A tryptophan on a β-strand marks this site on bis(5'-nucleosyl)-tetraphosphatase [asymmetrical] from unclassified Eubacteriales, here paired with a 92-residue minibinder. Every complex described is a computer model, and every binding outcome is a prediction rather than a measurement.

Target: MKYEKSCGAVIYRHNEDKIEYLLVFNKKAGANGHWGFPKGHKEGTENEYETAQREIFEEIGISVVFCGNTRAVTTYSPKEGIKKDAVYFLATPKSGQEIKLQHSEIAEYSWCSPEKARILLTYDAPVLDKIEKSM

Starting binder: QTVRAYPDKPKPFREAVLEFVRRLTRDLRVEVEVVLIAEDFKSAGPGEVLAVVKVYNERGEAVSAIQRYVGPELEEVREVVREAVEEVRRRQ

Folding the sequences together gives this model.
Amino acid sequence: MKYEKSCGAVIYRHNEDKIEYLLVFNKKAGANGHWGFPKGHKEGTENEYETAQREIFEEIGISVVFCGNTRAVTTYSPKEGIKKDAVYFLATPKSGQEIKLQHSEIAEYSWCSPEKARILLTYDAPVLDKIEKSM
Amino acid sequence: QTVRAYPDKPKPFREAVLEFVRRLTRDLRVEVEVVLIAEDFKSAGPGEVLAVVKVYNERGEAVSAIQRYVGPELEEVREVVREAVEEVRRRQ
């Protein structure tokens, strides 16, 4: 059993009184990619917040403000022999920024309604449920 | 078992997908969700839709999930379903 840990954020905004969540489409080797929250593996001596901030800036070129101490984790097996923890912090983007994708890894992004986000999220859909309860 | 499409698909198409899902899973204790999304995704080829297939166990936990841009034809959707269900079988 191999174990992996990634940290990222549930980034949201208000668009005319409606909440939208930022999802990204990750490229991967093989036939499939996936929509999900921006995240990535811990490096060096980073804590979870430092990993999340670095990965968000690397993948989508923006800085965020983390909202309180809201943290959600999902643990799942994306394929046989792997267990993965994905840690997410609730966040909002800092003002005045333009998303700039790291195209080697991220093909596109979308600001999604909660319903669309739950459709596009696979193993991480429960994270959104947990986060929304704290909002 | 559910099949949803955005925009919607004709009833015979949805029923054909549902029948295929039921046939593939009648000996399994799972629920399969199939969603087709036709939007201007940058990653989609011409005429492609995003197929999202999730397989849930009896506790409501996702045990297999595949997303793929496919053509809109029935057999392309069936291939994504087949792959997702086969992953569940390999884990048993």

That tryptophan is target W35. All substitutions are in the binder. Each variant is built on and compared with the reference, the best design so far, and is discarded unless stated otherwise.

## Positions 37 and 87

Q: What does I37E+E87K do?

A: Predicted binding is reduced. Binder I37, on strand 2, grazes target I119 and L120, whereas E37 grazes K116 and I119. Helix residue 87 stays peripheral. Binder K54 loses its hydrogen bond to the target I119 backbone. A carboxylate may suit this hydrophobic patch poorly.

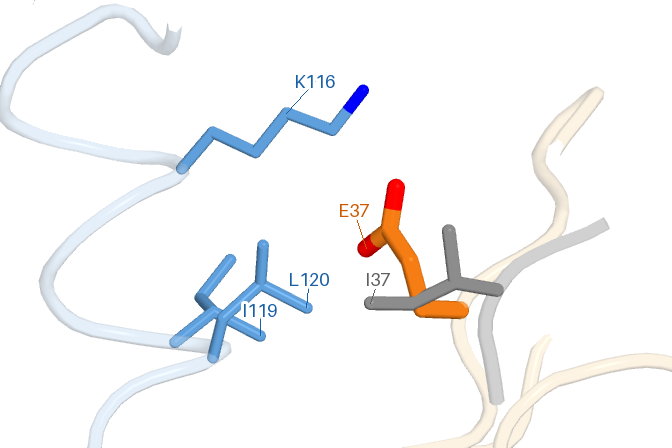
I37E near target K116, I119 and L120, with the old side chain gray, the new one orange and target residues blue. Here and below, any dashes link polar atoms that lie close in one sampled model; a bond that most other predictions lack is treated as absent in the text.

## Positions 39, 59 and 63

Q: How does E39L+R59D+V63L fare?

A: It is expected to reduce affinity. Binder loop residue E39 forms a salt bridge with target K116, against which leucine can only pack. Positions 59 and 63 make little or no contact before or after, so the lost charge pair is the likeliest cause.

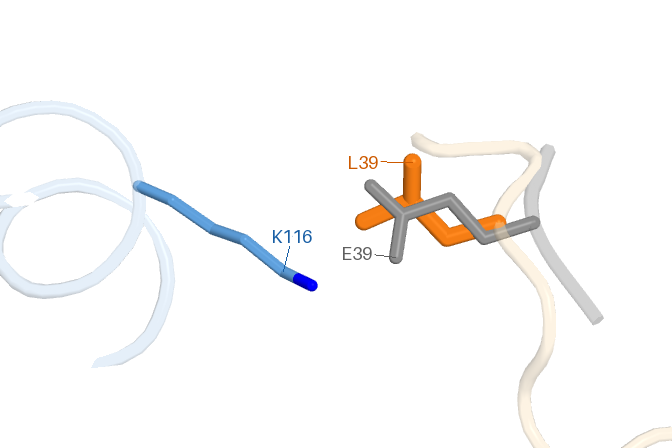
E39L beside target K116.

## Positions 41 and 64

Q: What follows from F41R+S64L?

A: The pair is predicted to be harmful. In the binder loop, R41 packs against target W35 and E108 as phenylalanine does, and adds a salt bridge to E108. Position 64 still only brushes target Y123, while binder A62 loses its packing there. An extra charge pair evidently guarantees nothing.

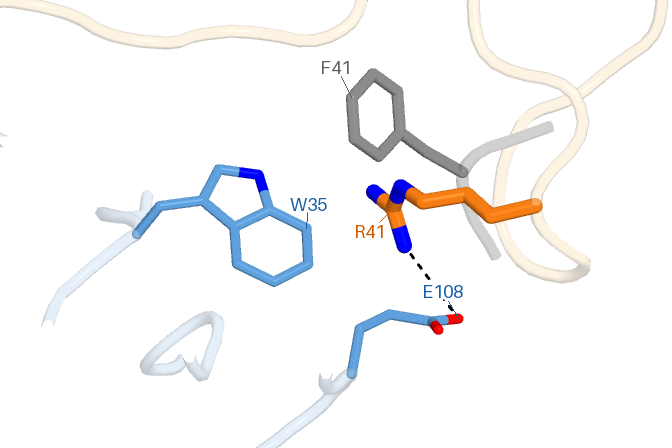
F41R with target W35 and E108.

## Positions 6, 54 and 83

Q: What is the effect of Y6S+K54Y+E83A?

A: Predicted binding is reduced. Serine gives up binder Y6's packing on target I119. On strand 3, Y54 keeps lysine's hydrogen bonds to the target backbone at I119 and L121, but not R118. A83 no longer grazes target N32. Thinner coverage of I119, which binder V35 also leaves, may contribute.

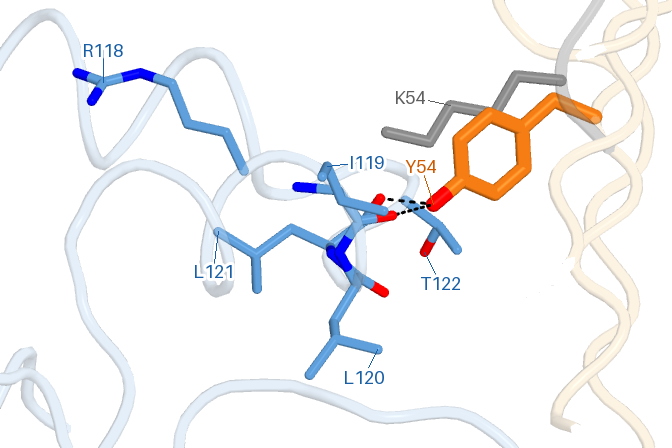
K54Y with target R118 through T122.

## Positions 6 and 91

Q: What happens with Y6K+R91Q?

A: Affinity is expected to fall. Binder position 6 loses target I119, and Q91 lacks arginine's backbone hydrogen bonds to target S77 and P78 and its packing on K79. The binder's E39 salt bridge and F41 packing also vanish, so the damage extends beyond the substituted sites.

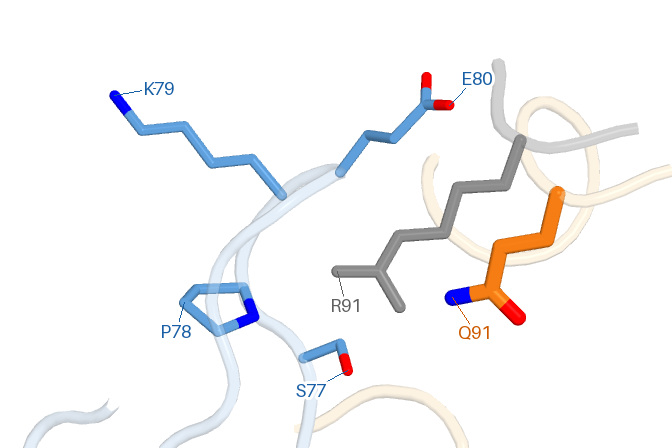
R91Q with target S77, P78, K79 and E80.

## Positions 54 and 67

Q: How does K54M+Q67R compare?

A: It is predicted to be very harmful, and no reliable complex emerges. In the reference, strand 4 residue Q67 packs against target H34, W35 and T122 and hydrogen-bonds to the W35 and L120 backbones. Arginine may fit poorly there, while methionine cannot donate K54's hydrogen bonds.

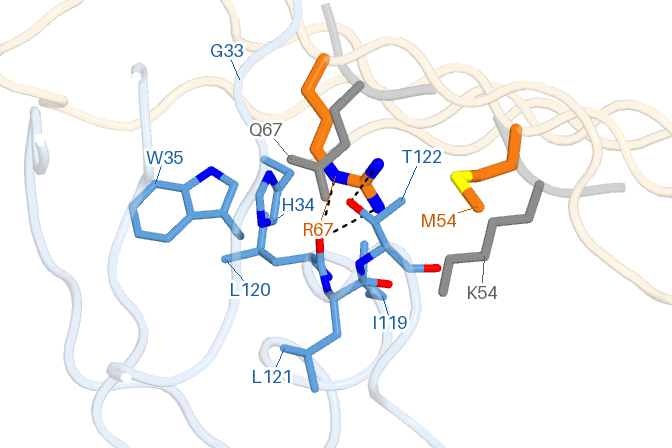
Q67R and K54M with target G33 through W35 and I119 through T122.

## Positions 69 and 90

Q: What does Y69R+R90Y bring?

A: Predicted binding is reduced. On strand 4, R69 retains packing on target F25 but loses tyrosine's hydrogen bonds to W35 and E108. Neighboring binder R68 lets go of target N32, and position 90 loses a faint touch on target E80. Tyrosine's ring may place its hydrogen-bonding group more precisely.

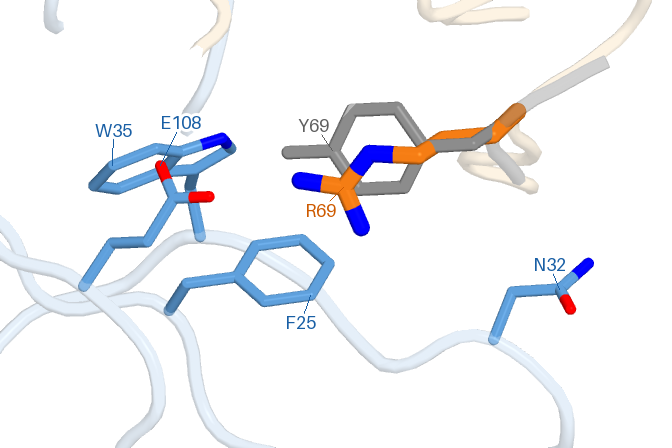
Y69R with target F25, N32, W35 and E108.

## Positions 41 and 42

Q: What comes of F41L+K42H?

A: It is expected to reduce affinity. Binder F41 packs on target W35 and E108, and K42 holds E108 through packing and a backbone hydrogen bond. Neither replacement keeps a steady contact. Binder E39 and S43 lose their polar partners too, suggesting that the loop disengages as a unit.

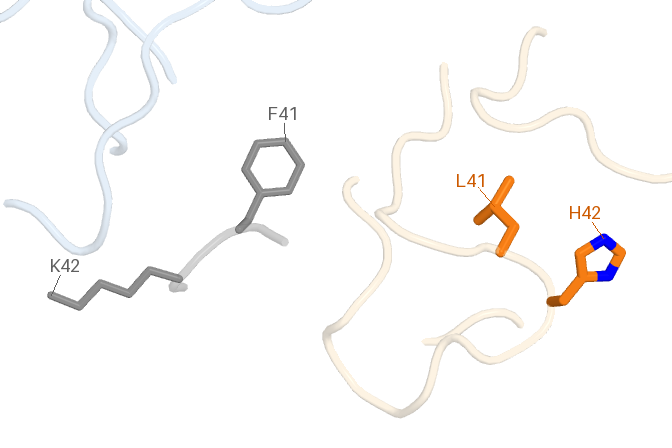
F41L and K42H, with the old binder laid onto the new pose and no target residue close enough to draw.

## Positions 52, 62 and 64

Q: How does V52I+A62P+S64H fare?

A: Predicted binding is improved, and this variant becomes the reference. On strand 3, V52 only grazes target I119, but the larger isoleucine packs against L120. P62 preserves packing on target Y123, and H64 gains a backbone hydrogen bond to it. Together these may outweigh binder V35's lost packing and K54's lost bonds to target R118 and I119.

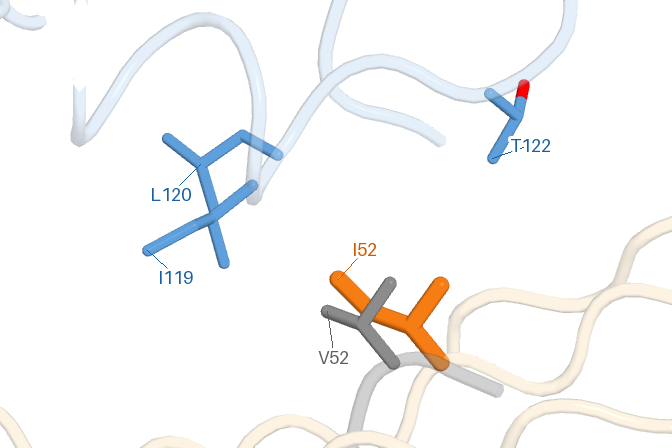
V52I with target I119, L120 and T122.

## Positions 41 and 68

Q: What does F41L+R68H do?

A: Affinity is expected to drop sharply, and the model finds no dependable placement. In the reference, binder F41 covers target W35, while R68 packs on target A31 and N32 and hydrogen-bonds to N32. Both replacements are shorter and may fail to reach these partners.

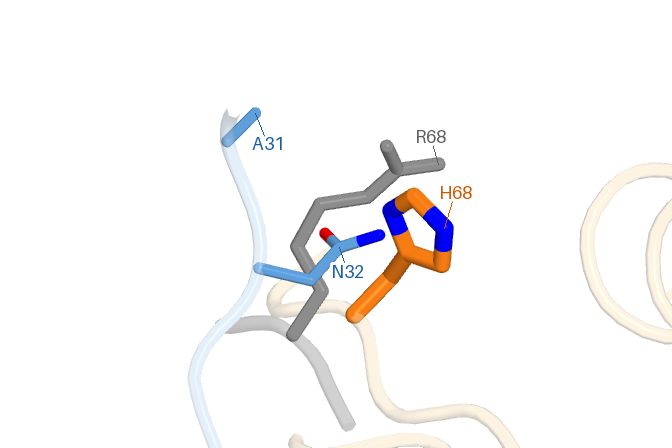
R68H with target A31 and N32.

## Positions 37, 54 and 67

Q: What results from I37F+K54R+Q67R?

A: Predicted binding is greatly reduced, with no trustworthy docking. Reference Q67 bonds backbone to backbone with target G33, alongside its H34, W35 and L120 contacts. Q67R recurring in a large loss makes it a suspect, though the bulkier residues at binder 37 and 54 could contribute.

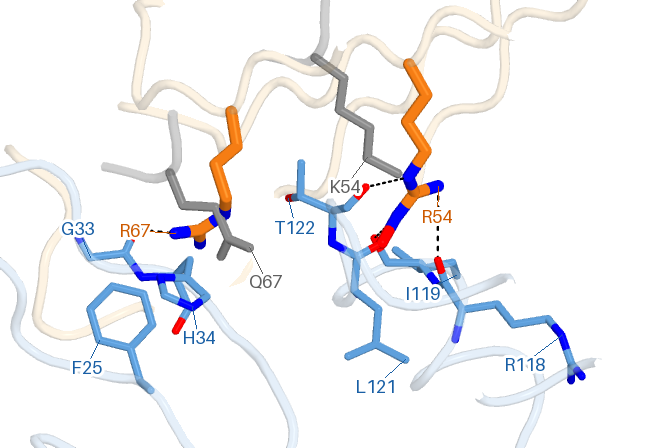
Q67R and K54R with target F25, G33, H34, R118, I119, L121 and T122.

## Positions 41 and 83

Q: What is the effect of F41Y+E83R?

A: The pair is predicted to be strongly harmful, leaving the binder's position uncertain. Tyrosine adds just a hydroxyl to the ring resting on target W35, while arginine reverses the charge of a helix residue grazing target N32. The contacts do not explain so large a loss.

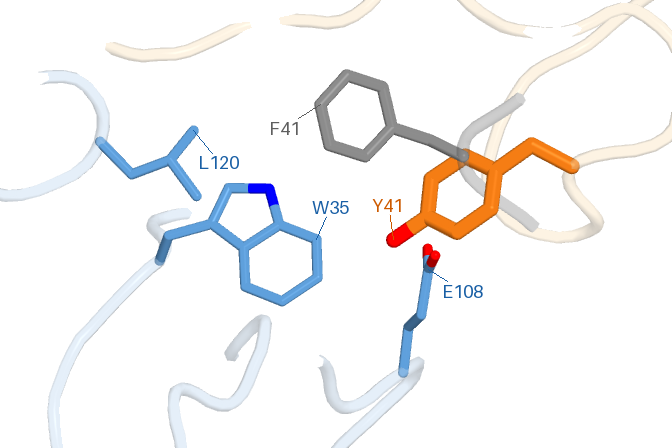
F41Y with target W35, E108 and L120, the variant laid onto the earlier design's pose.

## Positions 37 and 54

Q: What happens with I37M+K54R?

A: It is expected to enhance affinity and becomes the reference. Flexible M37 packs against target I119 and L120, which isoleucine only skims. R54 extends lysine's backbone hydrogen bonding from target L121 to I119 and T122, plausibly through its broader guanidinium group. Either substitution may help, and K54R is evidently tolerable when binder Q67 remains.

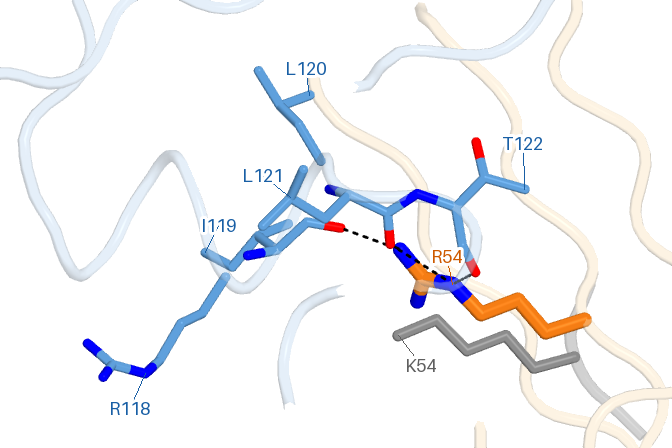
K54R with target R118 through T122.

## Positions 39, 42 and 69

Q: How does E39Q+K42Y+Y69H compare?

A: Predicted binding is greatly reduced, and the binder shifts. Neutral Q39 loses the salt bridge to target K116, Y42 loses target E108, and H69 keeps target F25 but drops tyrosine's hydrogen bond to E108. Binder F41 also leaves target W35. Releasing several anchors together probably explains the severity.

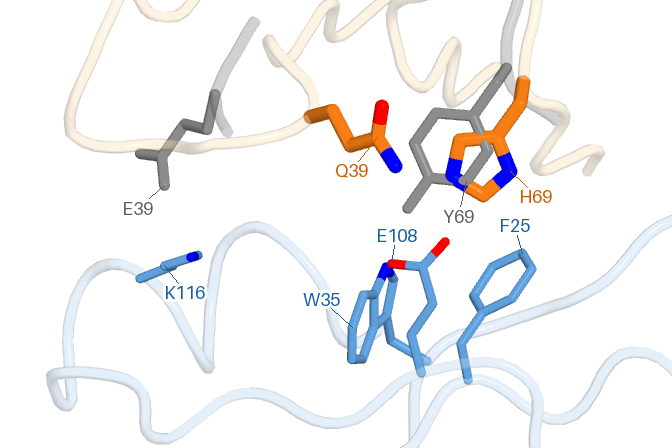
Y69H and E39Q with target F25, W35, E108 and K116.

## Positions 18 and 71

Q: What follows from L18A+G71L?

A: The pair is predicted to be helpful and is carried forward. Neither position, in helix 1 and a loop respectively, steadily touches the target before or after. Elsewhere, binder L50 gains packing on target W35, F41 leaves target L120, and R54 rearranges its hydrogen bonds. Any benefit is presumably indirect.

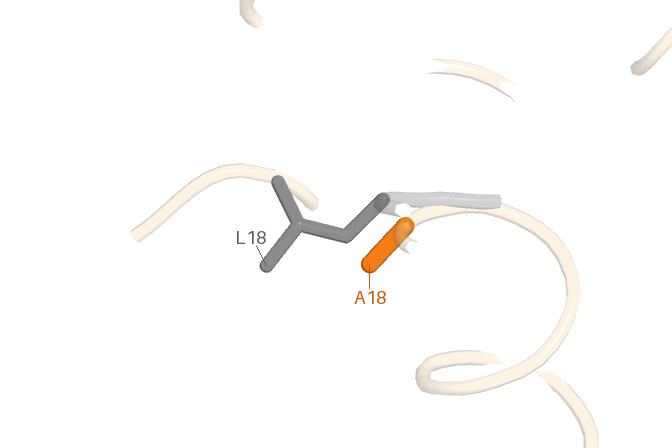
L18A, with no target residue close enough to draw.

## Positions 42, 63 and 67

Q: What does K42W+V63R+Q67V do?

A: It is expected to reduce affinity severely, and no credible complex forms. Valine lacks the reach and side-chain amide of binder Q67, and tryptophan may disturb binder K42's hold on target E108. V63 only brushes target Y123, making it a less likely culprit.

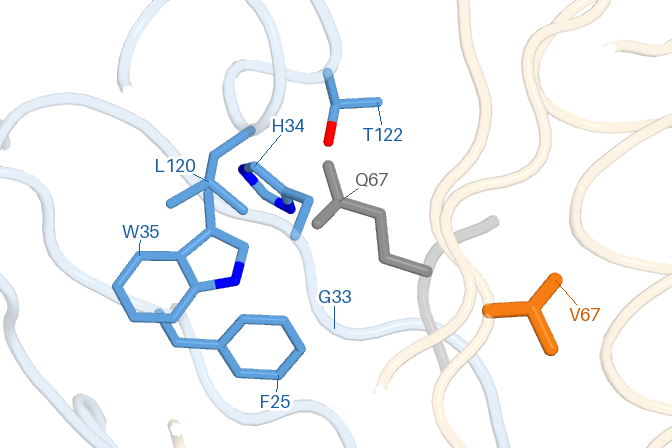
Q67V with target F25, G33, H34, W35, L120 and T122.

## Positions 39 and 83

Q: How does E39D+E83K fare?

A: Predicted binding is reduced. The shorter D39 keeps the salt bridge to target K116 but loses glutamate's packing against it. K83 gives up the hydrogen bond that E83 now makes to target N32, and binder L50 leaves target W35. Side-chain length may matter alongside charge.

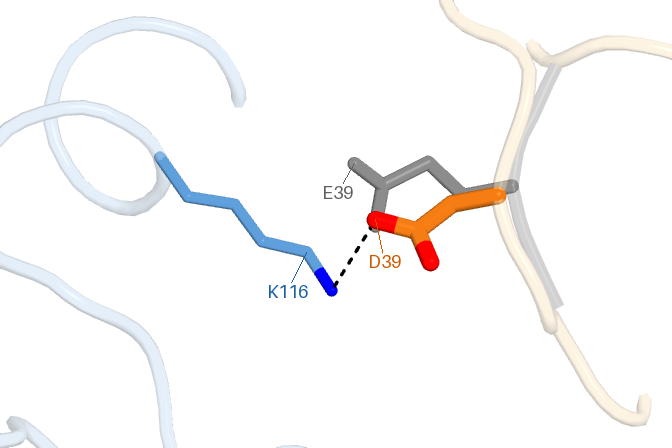
E39D beside target K116.

## What this target wants

The best design combines L18A+I37M+V52I+K54R+A62P+S64H+G71L. Its interface is confidently modeled, and its predicted binding is greatly improved over the start.

Final binder: QTVRAYPDKPKPFREAVAEFVRRLTRDLRVEVEVVLMAEDFKSAGPGEVLAIVRVYNERGEPVHAIQRYVLPELEEVREVVREAVEEVRRRQ

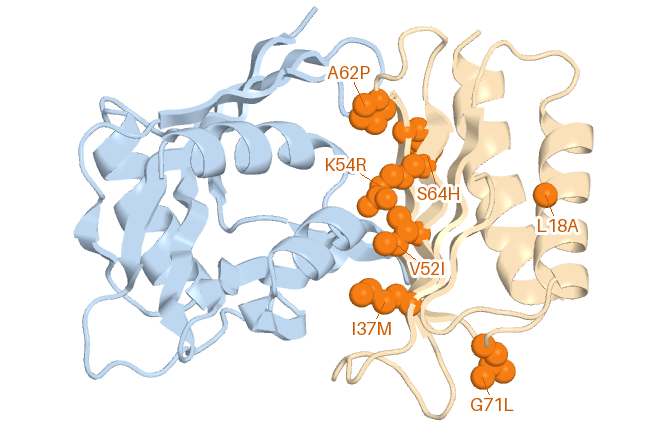
The final complex, with the target pale blue, the binder pale orange and side chains that differ from the start as orange spheres.

The predictions favor a strand 4 anchor: binder Q67 against target G33 to W35, R68 bonding to target N32, and Y69 spanning target F25 and E108. They also favor keeping the binder loop, with E39 paired to target K116, F41 on target W35, and K42 and S43 holding target E108.

Target I119 and L120 appear to suit hydrophobic packing from binder Y6, M37 and I52. The neighboring backbone carbonyls suit a hydrogen-bond donor such as binder R54, while binder P62 covers target T122 and Y123.

The models argue against replacing binder Q67 or F41, neutralizing E39, or putting an acid at position 37. Since substitutions always come in groups here, these single-residue preferences remain inferences.